# A nanobody against the helical face of ClpS

The starting design is a 112-residue nanobody that sits against a largely helical surface of ClpS, a cyanobacterial adapter protein of the ATP-dependent Clp protease. All structures and binding outcomes here are computed, not measured.

Target sequence: MSTQVINKPDTKSNTKRRHDPGYKVLLHNDSYNTMEYVVQVLMETVSLSEPQAVSVMMETHQTGVGLVTTCALEHAEFYCESLKSRGLTSTIEPAE

Starting nanobody: EVQLVESGGGLVQAGGSLRLSCVASGISSPLSFMAWYRQPPGNERDWVATIFRHTVLYADSVKGRFTVSRDNAKNTLYLQMNSLEPEDTATYYCWDMSRDIWGQGTLVTVSS

The two are predicted to dock like this:
């Protein structure tokens, strides 16, 4: 004996996650922080390796903006806020 | 007062080698964050290499030909330049990135 499906709720479809290219976390050049501090913060807050952090710092110095990492929105927001809390200038933007 | 002095530049034929030195005076701490730049005649300064602790990054144009090393006991940064080409002709500068201090430069001329 099968009962009617009395409650066929609108099952939440997470369609916004079927194709998620992620978000870029960007570091912007500034005149307040030493390059050593920038490298150290990148390693501590985003867990970049030393070569990765130096590379991002050099890109930021040379071009005005460096790509720190690309990740899911929630992580990108966390990294961006963490970088800002350490005195760096950071933004995020969609990867696509 | 901290000063950087580059040396070892000169005239060399294409295919040759030179070793540049950058001696730091007036410091009591290691040269931990340093770079080499070069300025070709009539052009802007171009990045050559950066050293930070155990990491060295090189510009694509010099990878495999140039090697950076450091002797902390002598407060000296080196740039070993091999397989030199006429396009490597420039005044070479060292930069203490931590203190934002530049040397006066040493001229390298590579003849064909």
């Amino acid at each position: 004996m099968s009962t009617q499906v009395i409650n066929k709720p609108d099952t939440k479809s997470n369609t916004k996650r079927r194709h998620d290219p992620g978000y870029k976390v960007l570091l912007h050049n500034d005149s307040y922080n030493t390059m050593e501090y920038v490298v150290q913060v990148l390693m501590e807050t985003v867990s970049l390796s030393e070569p990765q952090a130096v590379s991002v710092m050099m890109e930021t110095h040379q071009t005005g903006v460096g790509l720190v990492t690309t990740c899911a929105l929630e992580h990108a927001e966390f990294y961006c806020e963490s970088l800002k809390s350490r005195g760096l200038t950071s933004t995020i933007e969609p990867a696509e | 007062e901290v000063q950087l002095v580059e040396s070892g530049g000169g005239l060399v034929q294409a295919g040759g080698s030179l070793r540049l030195s950058c001696v730091a005076s007036g410091i009591s701490s290691p040269l931990s964050f340093m770079a080499w730049y070069r300025q070709p005649p009539g052009n802007e300064r171009d990045w050559v290499a950066t050293i930070f602790r155990h990491t060295v990054l090189y510009a694509d144009s010099v990878k495999g030909r140039f090697t950076v090393s450091r002797d902390n006991a002598k407060n000296t940064l080196y740039l070993q330049m091999n397989s030199l080409e006429p396009e490597d002709t420039a005044t070479y500068y060292c930069w203490d990135m931590s203190r934002d201090i530049w040397g006066q430069g040493t001229l390298v001329t590579v003849s064909s």

Numbering is sequential along each chain and follows no antibody scheme. Binder F33 in CDR1 lies against target M35, E36, V39 and M57, while W95 and M97 in CDR3 also meet M35. In CDR2, F52, R53 and T55 gather around target E50, and L57 rests on target V54 and S55. Binder T50 and framework W47 cover target M58, and S98 in CDR3 hydrogen-bonds to target E36.

## Round 1: S98E

If you make S98E in this binder, predicted binding goes up. Where serine bonded to target E36, glutamate lies against T34 and M35 and hydrogen-bonds to the backbone of M35 and E36. These residues begin a helix, where exposed backbone NH groups suit a carboxylate, which probably explains the gain. Binder R53 also acquires a salt bridge to target E36 and a hydrogen bond to Q40. The variant becomes the parent sequence, on which the next change is built.

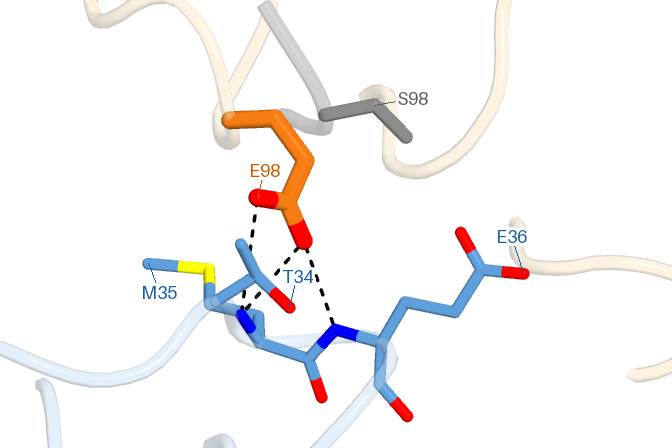
S98E beside target T34, M35 and E36, with the old side chain gray, the new one orange and target residues blue. The close-ups each come from a single predicted structure, whose polar contacts are dashed; the text counts only contacts that most of the models share.

## Round 2: E98D

With E98D, predicted binding rises again. Aspartate keeps the packing and the backbone bonds, and binder S32 gains a hydrogen bond to target E36. The shorter side chain may fit the end of the helix better, enough to offset its closeness to the like charge of E36. D98 is carried forward.

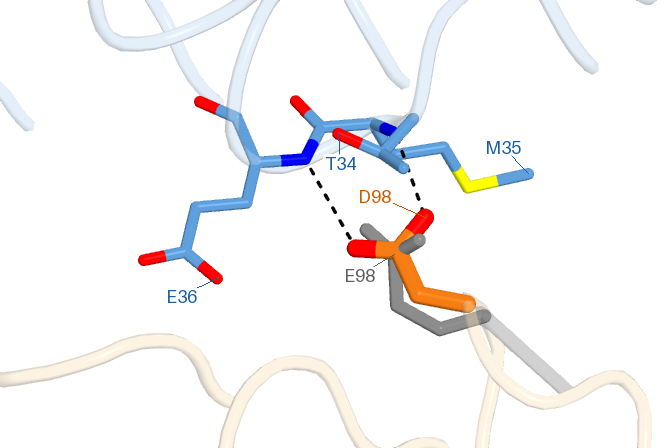
E98D beside target T34, M35 and E36.

## Round 3: M97A+D98T

The M97A+D98T substitutions greatly reduce predicted affinity. Binder M97 lay against target M35 and M58, whereas alanine only grazes M35. Threonine bonds to target E36 but gives up the backbone bonds of aspartate, and binder F33 loses touch with target V39 and V54. Either change could be responsible, and neither is kept.

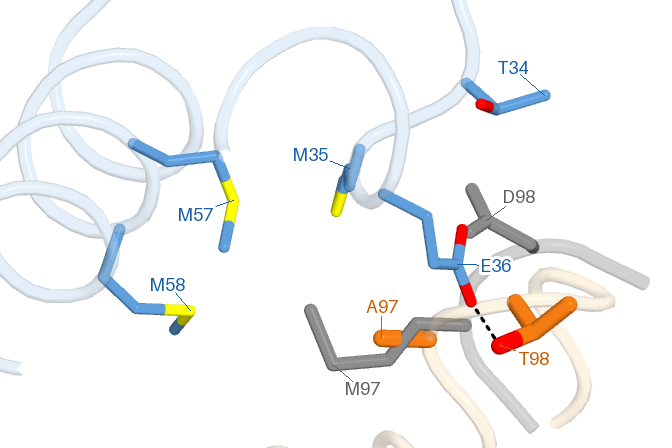
M97A+D98T with target T34, M35, E36, M57 and M58.

## Round 4: D98K

Carrying D98K, the binder is expected to bind far less readily. Lysine rests against target E36 without forming a salt bridge, and the backbone bonds disappear. Binder S32 and F33 lose contacts too. Engaging the target backbone seems to matter more than relieving the repulsion from E36, and the parent sequence stands.

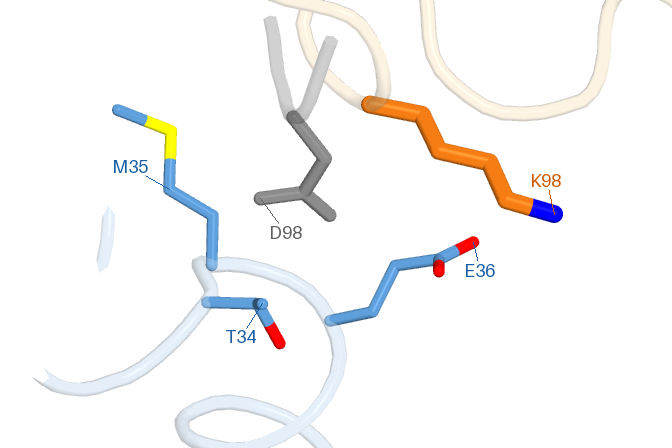
D98K beside target T34, M35 and E36.

## Round 5: T55S

The change modeled here is T55S, and it appears to impair binding severely. Serine preserves the hydrogen bonds to target E50 and the packing against E50 and P51, but no longer reaches V54. Binder H54 also loses its backbone bond to E50, and binder S32 its bond to target E36. The methyl group of threonine may help seat the whole loop, so its loss could spread. T55 stays.

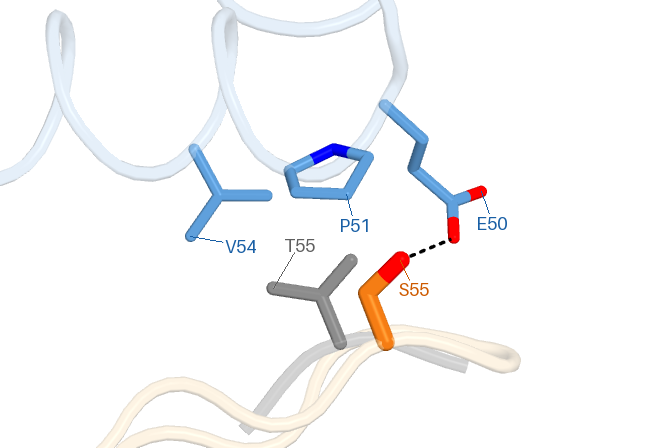
T55S with target E50, P51 and V54.

## Round 6: S32F+D98M

If you make S32F+D98M, predicted binding falls sharply. Both new side chains touch target E36, but neither replaces the lost hydrogen bonds, from S32 to E36 and from D98 to the helix backbone. Nonpolar contact seems a poor exchange here, although the cost cannot be divided between the changes. The pair is dropped.

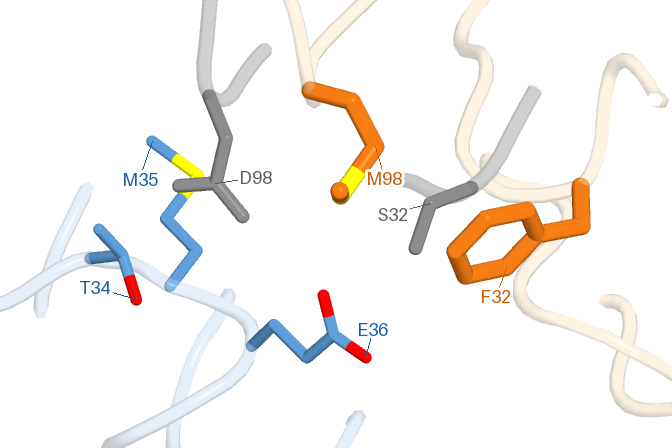
S32F+D98M beside target T34, M35 and E36.

## Round 7: F52H

With F52H, predicted binding goes down. Histidine adds hydrogen bonds to target E36 and E50 but loses the contact that phenylalanine made with V39. Binder H54 and T55 also lose their backbone bonds to E50. The new bonds apparently do not repay the reduced packing and the disturbed loop, and the parent sequence keeps F52.

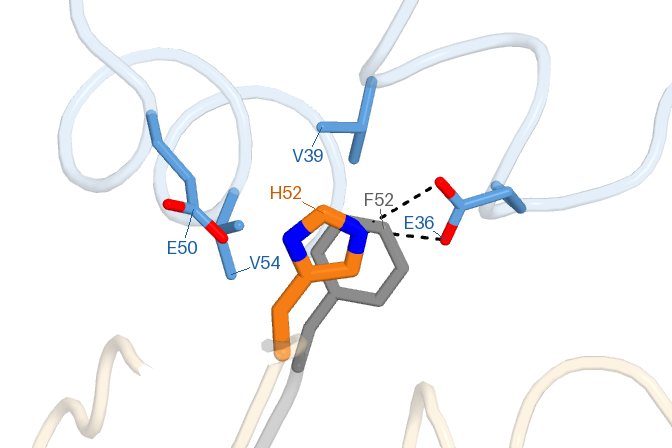
F52H among target E36, V39, E50 and V54.

## Round 8: H54Y

The H54Y substitution is about neutral for predicted affinity. Both residues bond to target E50 through their own backbone, which probably makes the side chain unimportant. The change is not adopted.

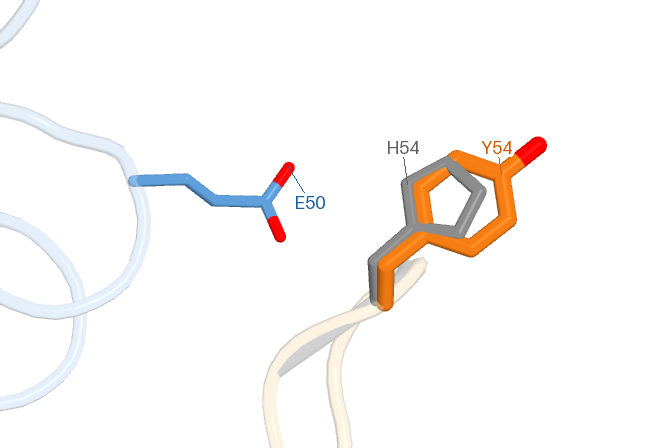
H54Y beside target E50.

## Round 9: R53D+D98R

Carrying R53D+D98R, the binder is expected to bind much less readily. Binder R53 formed a salt bridge with target E36 and a hydrogen bond with Q40, while aspartate loses these and puts a negative charge near target E50. The new R98 does pair with E36, but lacks the backbone bonds. Both changes may contribute to the loss, and the parent sequence is unchanged.

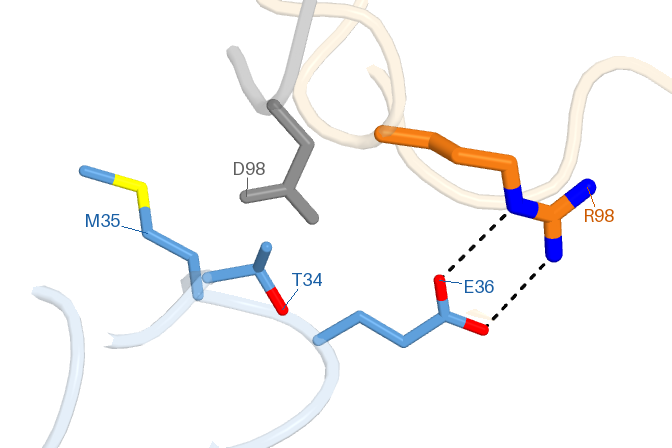
The D98R change beside target T34, M35 and E36.

## Round 10: F33V+T50E

Modeled here is F33V+T50E, which appears to impair binding greatly. The variant cannot be placed reliably on the target, so there are no new contacts to interpret. In the parent sequence, F33 spans target M35, E36, V39, V54 and M57, and T50 touches M58. Shrinking the first residue or charging the second could plausibly spoil this mostly nonpolar fit. Neither change is kept.

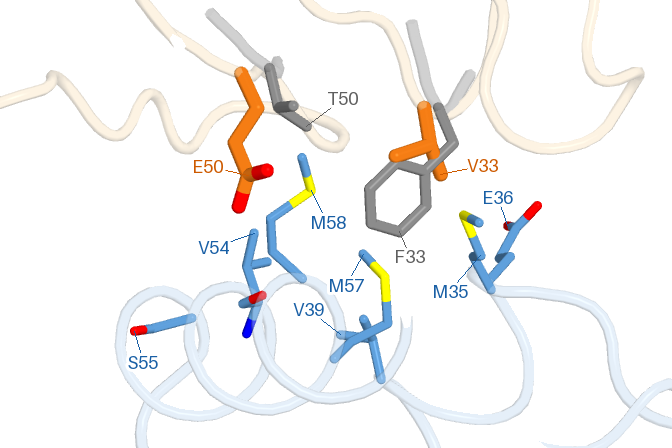
F33V+T50E with target M35, E36, V39, V54, S55, M57 and M58.

## Round 11: F52Y+R53Q

If you make F52Y+R53Q, predicted binding goes up. Tyrosine keeps the ring contacts with target E36, V39, E50 and V54 and adds hydrogen bonds to E36 and Q40. Glutamine still lies against E50 but gives up the links of arginine to E36 and Q40. Tyrosine thus seems to take over those polar partners without the packing loss seen with histidine, though neither change is tested alone. Both enter the parent sequence.

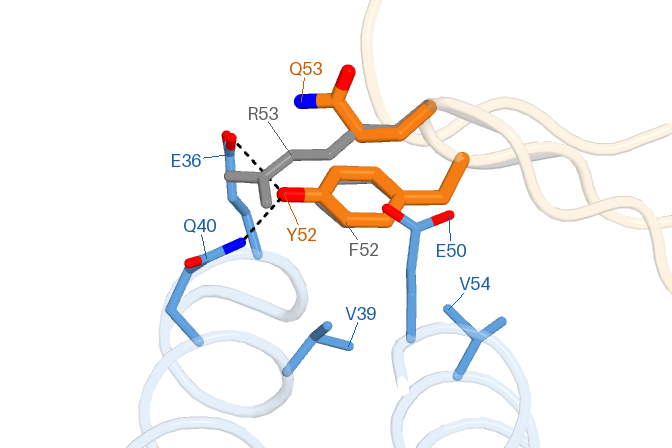
F52Y+R53Q among target E36, V39, Q40, E50 and V54.

## Round 12: F33Y

The F33Y substitution sharply reduces predicted affinity, and no trustworthy bound arrangement emerges. Phenylalanine sat among target M35, E36, V39, V54 and M57, where an added hydroxyl may find neither room nor a bonding partner. The parent sequence stands.

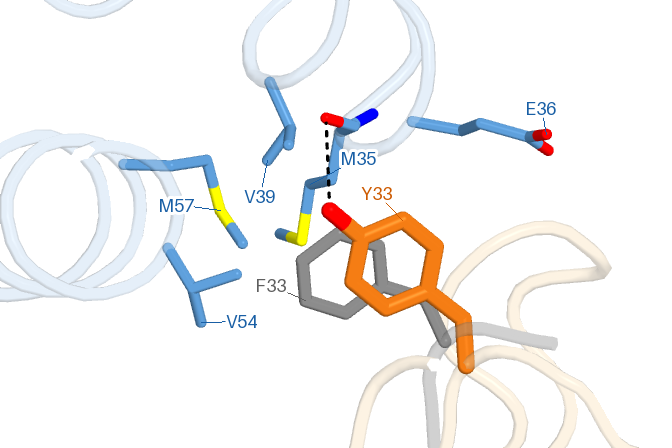
F33Y with target M35, E36, V39, V54 and M57.

## Round 13: H54R

Carrying H54R, the binder is expected to bind much as before. The backbone bond to target E50 persists, and arginine forms no salt bridge with it. As in round 2's descendant tested with tyrosine, this side chain seems to contribute little. H54 is retained.

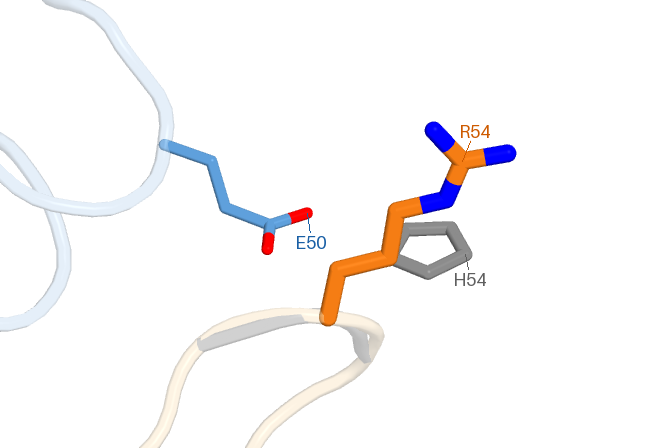
H54R beside target E50.

## Round 14: T50S+L57W

The model in this case carries T50S+L57W, and binding appears much weaker, with no dependable placement on the target. Binder T50 touched target M58, and L57 lay across V54, S55 and M58. Tryptophan may be too bulky against this helix, or serine may leave M58 poorly covered, but the cause is unresolved. Both changes are discarded.

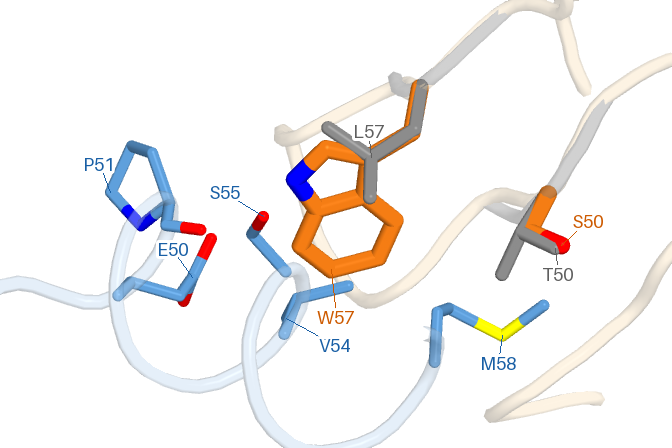
T50S+L57W laid onto the pose of the parent sequence, with target E50, P51, V54, S55 and M58.

## Round 15: S32R+F33L

With S32R+F33L, predicted binding rises. Arginine replaces the hydrogen bond from serine to target E36 with packing and a salt bridge. Leucine covers less than phenylalanine, keeping only target M35 and M57, while binder W95 gains contact with M35 and binder M97 with M57. Binder D98 loses its packing but holds its backbone bonds. The charge pair, the repacking around the methionines or both could supply the gain, and the changes are carried forward together.

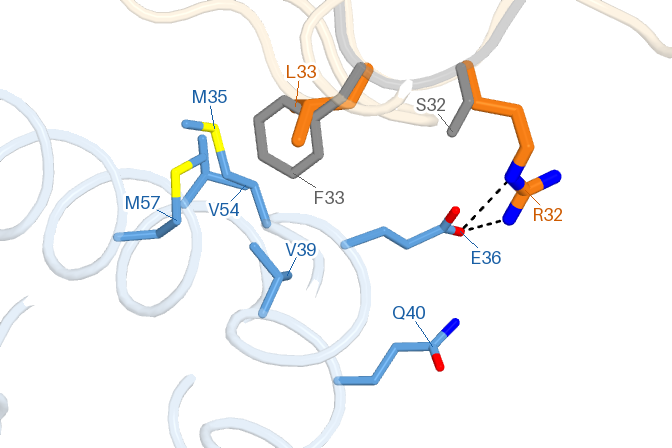
S32R+F33L with target M35, E36, V39, Q40, V54 and M57.

## Round 16: D98S

If you make D98S, restoring the starting residue, predicted binding goes down. Serine bonds to target E36 and removes the like-charge approach, but the backbone bonds to M35 and E36 are lost, as is the bond from binder Y52 to E36. The carboxylate still seems worth its electrostatic cost, and D98 stays.

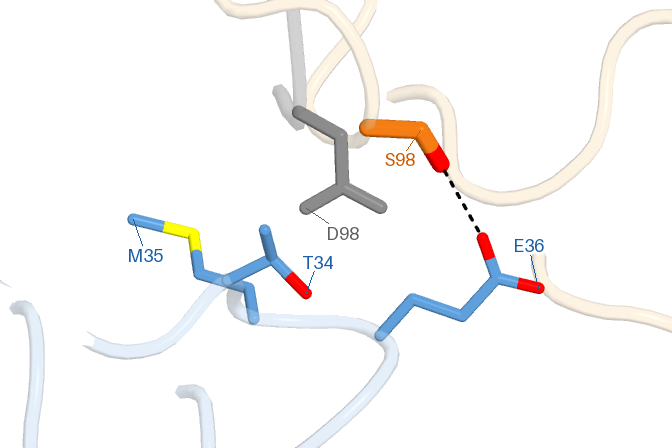
D98S beside target T34, M35 and E36.

## The resulting design

The best design is that of round 15. It differs from the start by S32R+F33L+F52Y+R53Q+S98D and is predicted to bind far better, with a confidently modeled interface.

Final sequence: EVQLVESGGGLVQAGGSLRLSCVASGISSPLRLMAWYRQPPGNERDWVATIYQHTVLYADSVKGRFTVSRDNAKNTLYLQMNSLEPEDTATYYCWDMDRDIWGQGTLVTVSS

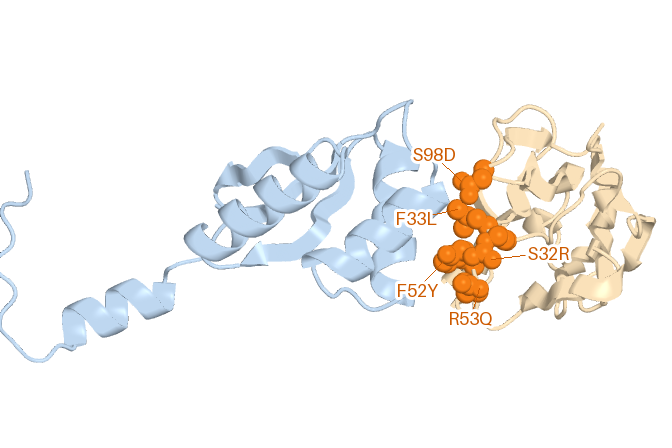
The final complex, with the target pale blue, the binder pale orange and side chains that differ from the start as orange spheres.

## What ClpS wants from a binder

The predictions favor a carboxylate at binder position 98, preferably aspartate, to meet the backbone of target M35 and E36. Serine and lysine do worse there, as do paired changes containing threonine, methionine or arginine. The side chain of target E36 is instead served by binder R32 and Y52, each favored as part of a pair, with L33 and Q53 respectively.

Around target M35 and M57, the favored surface is nonpolar, made of binder L33, W95 and M97. Phenylalanine also fits at position 33, but tyrosine is best avoided. Near target E50 and V54, the predictions prefer a large aromatic ring to histidine at binder position 52, and threonine to serine at 55. Position 54 binds through its backbone and tolerates histidine, tyrosine or arginine.

Binder W47, T50 and L57 cover target V54, S55 and M58 and are safest left alone, although W47 is never varied and the others change only in pairs. Throughout, the predictions disfavor adding a polar contact at the expense of backbone hydrogen bonds.